Notebook on a helical minibinder against a DUF222 domain-containing protein

The surface covered by the binder mixes greasy and acidic patches. Target residues Phe31, Ala34 and Trp75 offer hydrophobic and aromatic surface, and Cys57, Cys59, Leu61, Val70 and Thr72 lie on neighbouring strands. Around them stand the acids Asp9, Asp27, Asp64, Glu66 and Asp74, and a loop near the start of the chain contributes Pro7 and Pro8. Some backbone, around Arg55 to Val58 and at Ile73 and Trp75, is open to hydrogen bonds.

The target is a DUF222 domain-containing protein from Pseudonocardiaceae, and the sequence used may be one domain of it. Nothing here was measured at the bench: the structures and the effects on binding are all computed predictions.

Target sequence: MTTMTTPPDAVPTDTTIAELAAALRRDAAGFLPAMAAVELLIAHRHWLSRGPFRRGCVCWLPDDDEGPAVATIDWAATVALLNAKIPGEPVGDTDSERGVLAVAASIAAGHPCDLGSALLACDTTNVGRIADAVRTAGGAR

The starting design was an 89-residue minibinder that met the target with helices 2 and 3. On helix 2, Leu37 and Leu41 rested on Pro8, while Arg45, Arg48 and Arg49 paired with Asp64, Asp27 and Glu66. On helix 3, Tyr66 lay against Phe31, Ala34 and Trp75, and Arg77 reached Asp9 and Asp74.

Starting design: MSGEERERYRRSRRELRAEAAIVEADVDGGASLISALEQYLALARMARRILRHAGEADPSDQRWLYRQVQEYLSIARALRREEERRARR

Backbone model:
Amino acid sequence: MTTMTTPPDAVPTDTTIAELAAALRRDAAGFLPAMAAVELLIAHRHWLSRGPFRRGCVCWLPDDDEGPAVATIDWAATVALLNAKIPGEPVGDTDSERGVLAVAASIAAGHPCDLGSALLACDTTNVGRIADAVRTAGGAR
Amino acid sequence: MSGEERERYRRSRRELRAEAAIVEADVDGGASLISALEQYLALARMARRILRHAGEADPSDQRWLYRQVQEYLSIARALRREEERRARR
């Protein structure tokens, strides 16, 4: 019953946010827009702790001969979560939180995003995080 | 990027597309869910390896490779969910 059946899909239940962040960074390395989106979500500190997001939108690849575990965000599933009321999804993610996630999906994978609405929903801190992500995605510092 | 590095990169990309076509044909031909899952994971790893070694590849090529990783992993996740659904029956 504890035998591995599908190595890439499930974030282990006891994975800490720090471990997940490290795995996401390893996956995004080498592609600036993916790095920017991952760093935005790490700095924001909301979505990586949310069970529905971890279960529905994050793909886990455990350690193997090629290296330590990596985690990949499934951006299409992420957009589906933003656009649909998924059964069991807790009510309570705010327009600001949804906006940050939408911006991340747009940066990493090109999904359309109403940036103006997202920025208007965000406080100054999160606007700054989005601006940092834009600079990172473009290679600007 | 030297002309030789650009040629190696283009060959790697063609090899990825060829391998993806083989996997798709095998799955269409009746590969088991577990075999299909393993093959898409292998494609994702291959695409990721190419991306990590792309160095100064054109940004649109890097974006295309990242999209391939995303697509192969999404397919693998769908296959895993289908396998779990069948096991519950």

The first mutant carried Q62W. Gln62, on binder helix 3, had rested against target Phe31. Applied to the starting design, the edit was predicted to disfavor binding, so the starting design remained the best so far. The model could not place Trp62 with confidence, so the contacts do not explain the result. The much larger side chain may simply have been hard to fit beside Phe31.

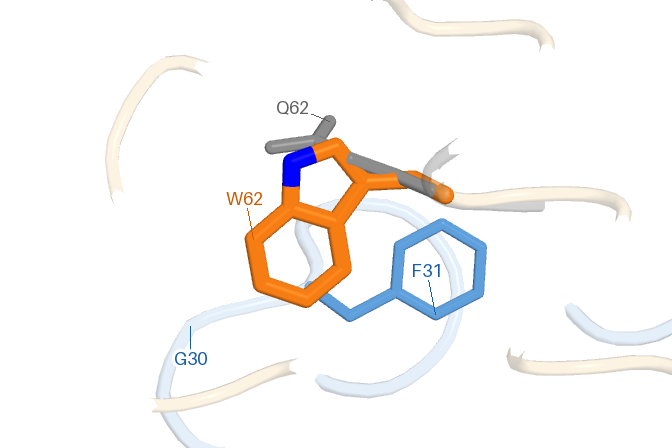
Close-up of Q62W, with the old side chain in gray, the new one in orange, and target residues Gly30 and Phe31 in blue. Only one of the repeated predictions is pictured each time, with dashes for its possible hydrogen bonds; the description keeps to bonds found in a majority of the models.

The next mutant joined two edits, R45K on helix 2 and R63I on helix 3. Arg45 had formed a salt bridge with target Asp64, and Arg63 had lain against Phe31. With both edits in the binder, its affinity for the target was predicted to rise, and this mutant became the best design so far. Lys45 kept the salt bridge and added contact with Leu61, while Ile63 stayed against Phe31. A greasy side chain probably suits Phe31 better than a charged one, but the edits were not tested apart.

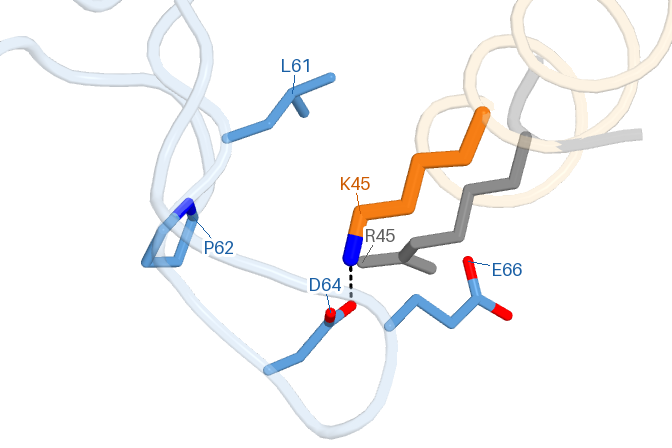
Close-up of R45K, with target residues Leu61, Pro62, Asp64 and Glu66.

R77E came next, on helix 3. Arg77 had held salt bridges with target Asp9 and Asp74, and its side chain had hydrogen-bonded to the backbone of Gly56 and Val58. Against the target, R77E made for a much worse binder by prediction, and the best design so far was kept. Glu77 now sat near Asp9, negative beside negative. Repulsion there, together with the lost salt bridges, is the likely reason.

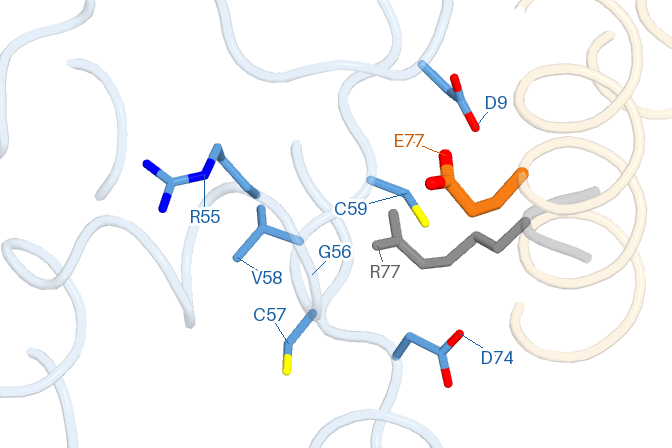
Close-up of R77E, with target residues Asp9, Arg55, Gly56, Cys57, Val58, Cys59 and Asp74.

Another double mutant carried Y66L and L73I, both on helix 3. Tyr66 had lain against target Phe31, Ala34 and Trp75 and hydrogen-bonded to Trp75; Leu73 had touched Cys59 and Thr72. Applied to the best design so far, the pair was predicted to disfavor binding strongly and was dropped. Leu66 kept only Phe31, while Ile73 held its old contacts and added Asp74. The visible losses were all at position 66, which makes the missing aromatic ring and hydroxyl the likelier cause, though the pair cannot prove it.

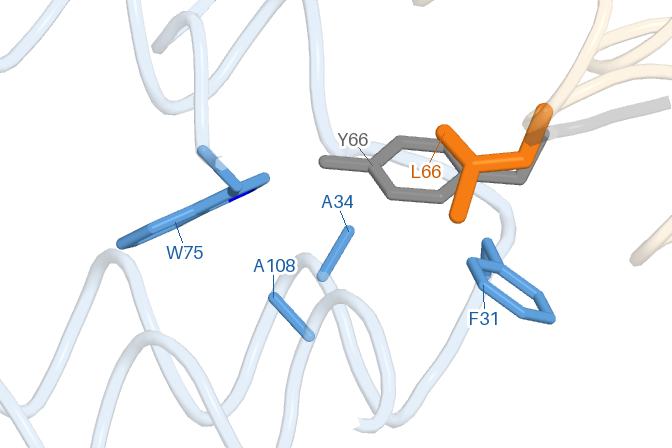
Close-up of Y66L, with target residues Phe31, Ala34, Trp75 and Ala108.

L73V then changed position 73 alone. Leu73 still touched target Cys59 and Thr72. With V73 in the binder, its affinity for the target was predicted to rise, and this mutant became the best design so far. Val73 kept both contacts and gained one with Asp74. A smaller hydrophobic side chain seems to have fitted this strand surface well.

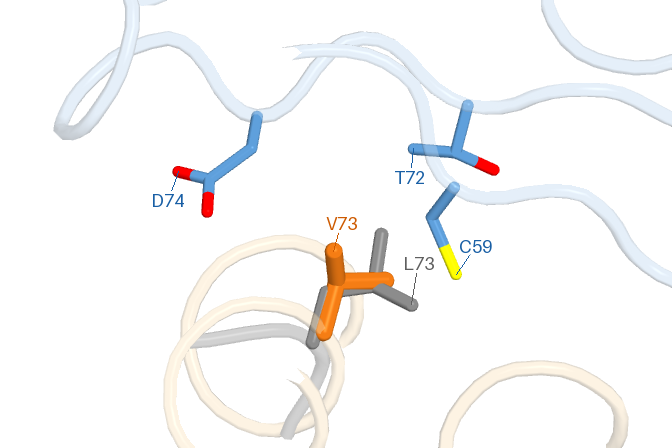
Close-up of L73V, with target residues Cys59, Thr72 and Asp74.

The next mutant paired R52K on helix 2 with R80M on helix 3. The side chain of Arg52 had hydrogen-bonded to the backbone of target Arg26. Arg80 had touched Pro7 and Asp9 and formed a salt bridge with Asp9. Against the target, the two edits made for a worse binder by prediction, and the best design so far stood. Lys52 made only slight contact with Ala29 and Gly30, and Met80 still touched Pro7 and Asp9 but had no charge to offer the acid. Either loss could have contributed; the test does not separate them.

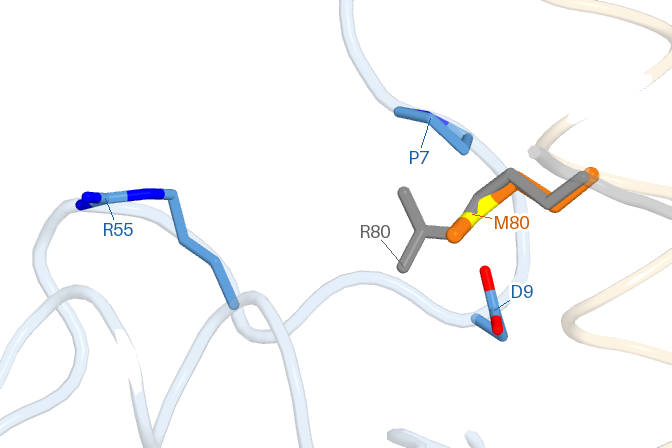
Close-up of R80M, with target residues Pro7, Asp9 and Arg55.

Q70N shortened a helix 3 side chain. Gln70 had hydrogen-bonded to the backbone of target Ile73 and Trp75 and rested on Trp75. Applied to the best design so far, the edit was predicted to disfavor binding, and it was not kept. Asn70 had only faint contact with the same two residues. It carries the same amide group on a shorter side chain, so reach was probably what it lacked.

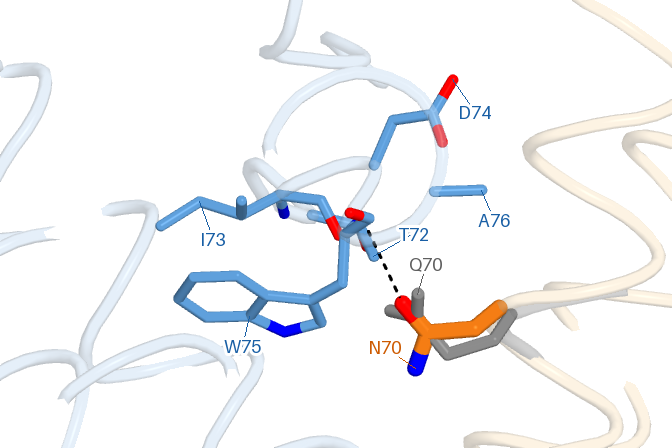
Close-up of Q70N, with target residues Thr72, Ile73, Asp74, Trp75 and Ala76.

L51H fell on helix 2, where Leu51 had lain against target Phe31. With H51 in the binder, its affinity for the target was predicted to fall sharply, so the best design so far was unchanged. His51 still met Phe31, but the hydrogen bond from neighbouring Arg52 to the backbone of Arg26 disappeared. Histidine is more polar than leucine and probably a poorer partner for this greasy spot.

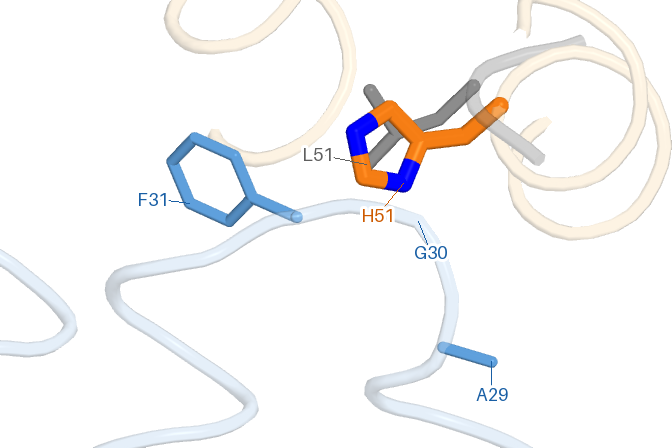
Close-up of L51H, with target residues Ala29, Gly30 and Phe31.

L37K put a charge near the start of helix 2. Leu37 had rested on target Pro8. Against the target, L37K made for an essentially unchanged binder by prediction, and the best design so far was retained. Lys37 formed a salt bridge with Asp9, while Arg77 lost its own to the same acid. The new charge pairing may have roughly paid for the contacts given up.

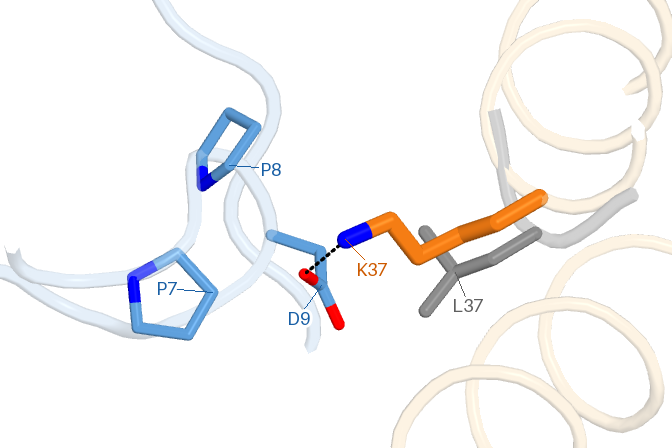
Close-up of L37K, with target residues Pro7, Pro8 and Asp9.

E38D, one position along, shortened an acid that had only grazed target Pro8. Applied to the best design so far, the edit was predicted to be binding-neutral, and the design without it was carried on. Asp38 grazed Pro8 in the same way. With the charge unchanged and so little contact at stake, a small effect is unsurprising.

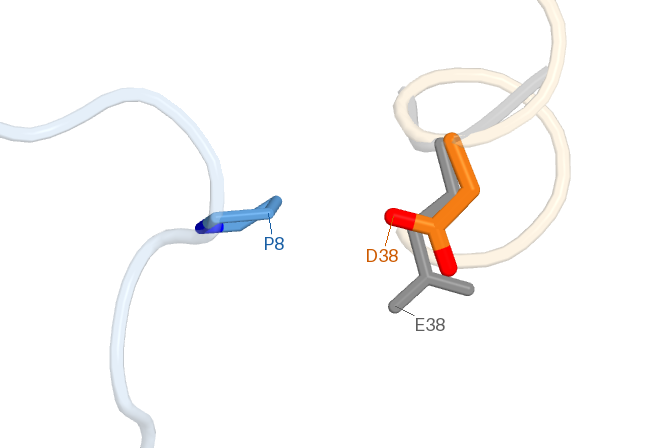
Close-up of E38D, with target residue Pro8.

R80S returned to position 80, this time alone. Arg80 had touched target Pro7 and Asp9 and paired with Asp9. With S80 in the binder, its affinity for the target was predicted to hold steady, and the best design so far stayed in place. Ser80 gave up the salt bridge but hydrogen-bonded to Asp9. Elsewhere Arg77 lost its salt bridge with Asp9, and Val73 its contact with Asp74. Keeping a polar link to Asp9 may have limited the cost.

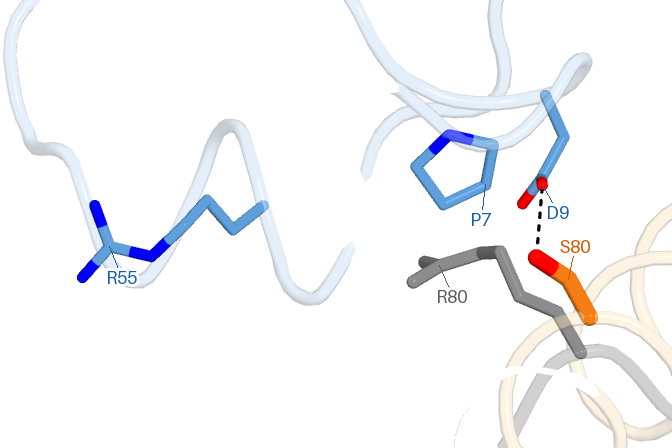
Close-up of R80S, with target residues Pro7, Asp9 and Arg55.

R80N tried another small polar residue in place of the same arginine, with its contacts to Pro7 and Asp9 and its salt bridge. Against the target, R80N made for a worse binder by prediction, so the best design so far was kept. Asn80 touched Pro7 but no longer Asp9, and the binder's own Glu84 came near that acid. Losing the favorable partner for Asp9 while a negative charge approached is a plausible reason.

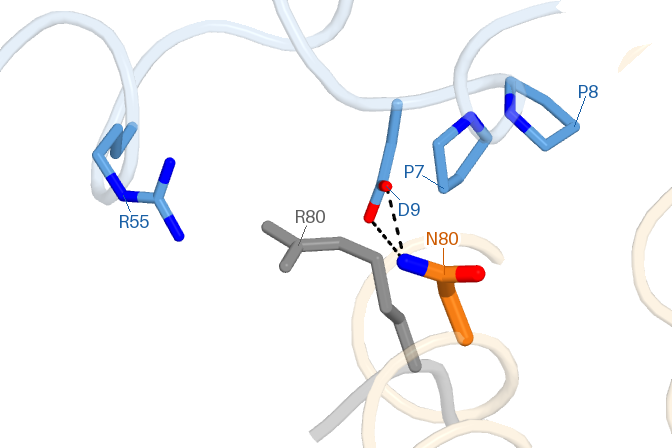
Close-up of R80N, with target residues Pro7, Pro8, Asp9 and Arg55.

The next mutant reshaped the greasy side of helix 2 with L37F and L41I. Leu37 had rested on target Pro8, and Leu41 had touched Pro8, Asp9 and Leu61. Applied to the best design so far, the pair was predicted to be binding-neutral and was not carried forward. Phe37 covered Pro8 and Asp9, while Ile41 kept only Leu61. The contacts moved from one position to the other, which may be why little changed overall.

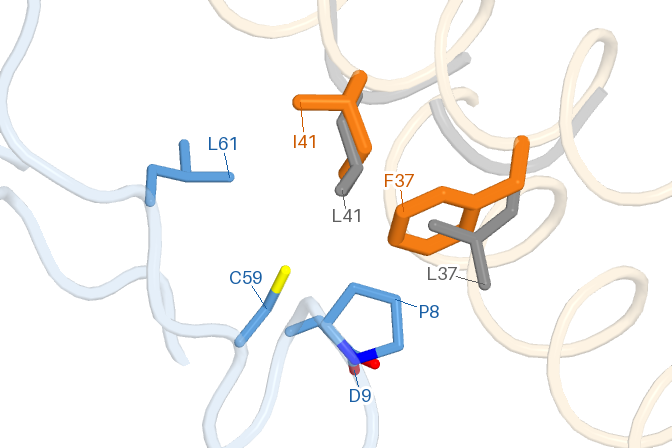
Close-up of L41I and L37F, with target residues Pro8, Asp9, Cys59 and Leu61.

R77L went back to position 77. Arg77 had salt bridges with target Asp9 and Asp74, and its side chain hydrogen-bonded to the backbone of Arg55, Gly56 and Val58. With L77 in the binder, its affinity for the target was predicted to rise, and this mutant became the best design so far. Leu77 settled against Cys57 and Asp74, and the side chain of Arg81 picked up a hydrogen bond to the backbone of Gly56. Hydrophobic contact probably made up for the lost charge pairs, and leucine brings no negative charge near Asp9, as glutamate had.

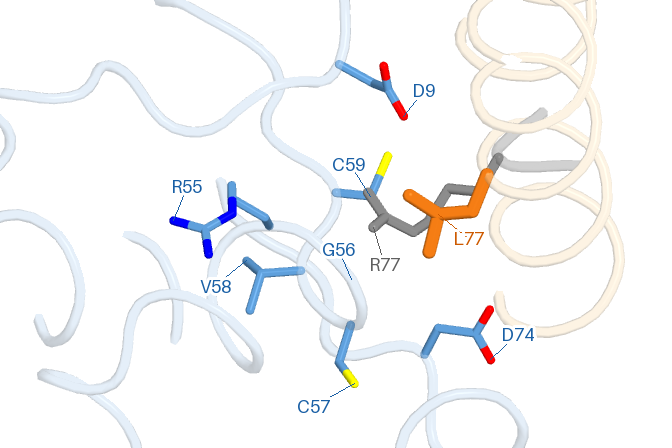
Close-up of R77L, with target residues Asp9, Arg55, Gly56, Cys57, Val58, Cys59 and Asp74.

R80Y tested an aromatic residue on this new background. Arg80 now touched target Pro7 and Asp9, paired with Asp9, and hydrogen-bonded through its side chain to the backbone of Arg55. Against the target, R80Y made for a worse binder by prediction, and the best design so far stood. Tyr80 kept Pro7 alone, and Leu77 shifted from Cys57 to Cys59. Tyrosine has no positive charge for Asp9, which likely counted against it.

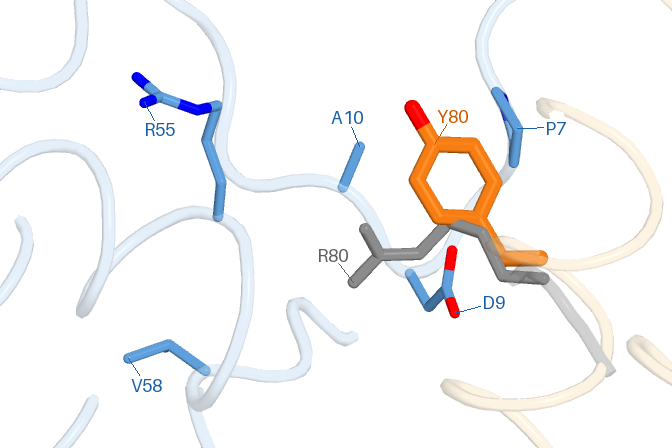
Close-up of R80Y, with target residues Pro7, Asp9, Ala10, Arg55 and Val58.

E19L lay on helix 1, where Glu19 had no lasting contact with the target. Applied to the best design so far, the edit was predicted to be binding-neutral, and it was left out. Leu19 made no lasting contact either, in keeping with a position away from the interface.

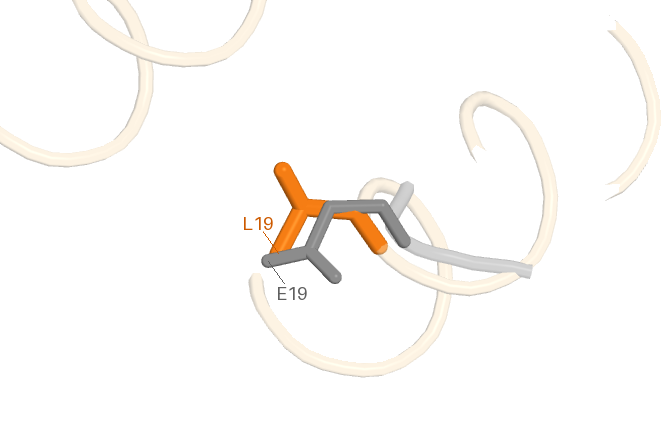
Close-up of E19L, with no target residue near enough to be drawn.

I34L changed a residue at the edge of helix 2, where Ile34 had just brushed target Met4. With L34 in the binder, its affinity for the target was predicted to hold steady, and the best design so far remained. Leu34 rested on Pro8 instead. One greasy residue had replaced another of the same size, and the new contact brought no clear gain.

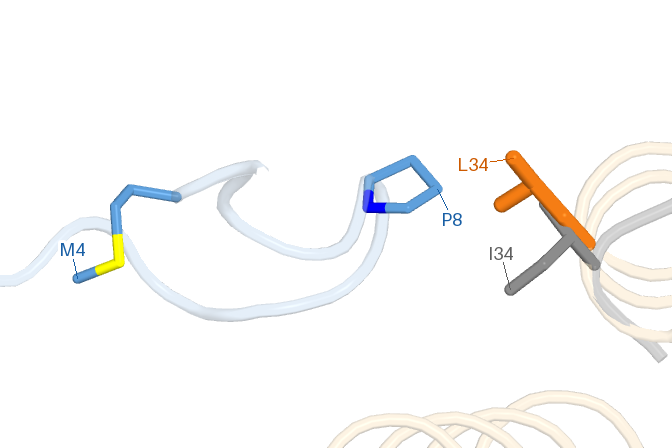
Close-up of I34L, with target residues Met4 and Pro8.

A further double mutant carried R67D and R80Y, both on helix 3. Arg67 had no lasting target contact, while Arg80 had its full set with Pro7, Asp9 and the backbone of Arg55. Against the target, the pair made for a much worse binder by prediction, and the best design so far was kept. Neither new side chain could be placed with confidence, so there are no contacts to explain the drop. R80Y had already been unfavorable alone; what R67D added is unclear.

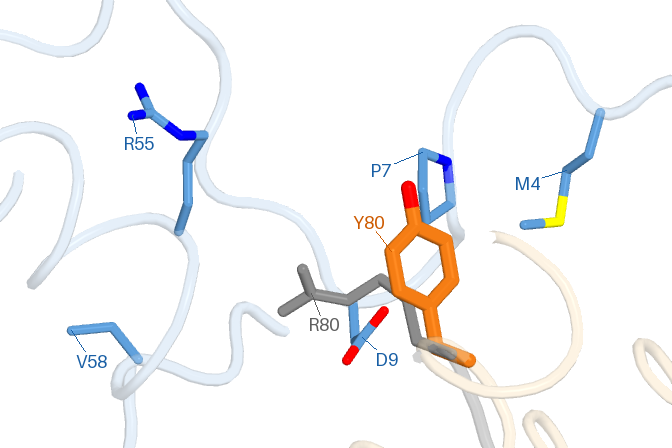
Close-up of R80Y from the double mutant, laid onto the earlier design's pose, with target residues Met4, Pro7, Asp9, Arg55 and Val58.

The overall best was therefore the mutant that gained R77L, which also carried R45K, R63I and L73V. It was predicted to bind far better than the starting design, with a confidently modelled interface.

Final design: MSGEERERYRRSRRELRAEAAIVEADVDGGASLISALEQYLALAKMARRILRHAGEADPSDQIWLYRQVQEYVSIALALRREEERRARR

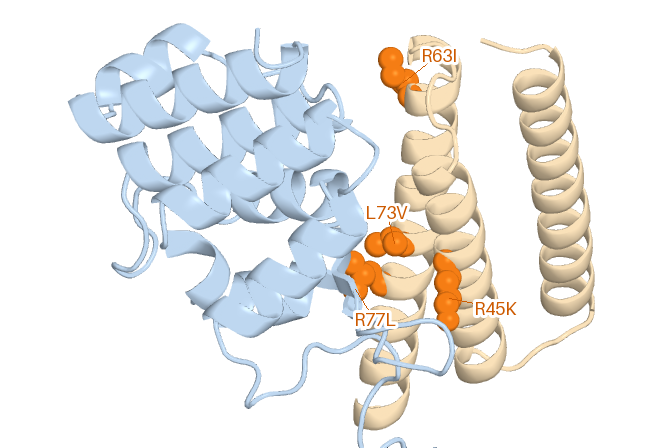
The whole final complex, with the target in pale blue, the binder in pale orange, and the side chains that differ from the start as orange spheres.

For this target, the predictions favor a greasy and aromatic core ringed by positive charge. Near target Phe31 and Trp75, they favor leucine at binder position 51 and glutamine at 62 and 70; tyrosine at 66 looks valuable, though its replacement was tested only alongside L73I. Isoleucine at 63 arrived with lysine at 45, so their shares of the gain are unknown. Over the strands, valine at 73 and leucine at 77 were each favored on their own.

Around the rim, the final model keeps Lys45, Arg48, Arg49 and Arg80 paired with Asp64, Asp27, Glu66 and Asp9. Of these, position 80 was tested most: arginine was never bettered, serine came level, and asparagine and tyrosine were worse. Position 37 tolerated lysine, and also phenylalanine when paired with L41I. The predictions advise against an acid at 77, near Asp9, and against shortening Gln70, whose side chain reaches the target's backbone. They also show that a salt bridge can be worth giving up where a hydrophobic side chain fits, as at position 77.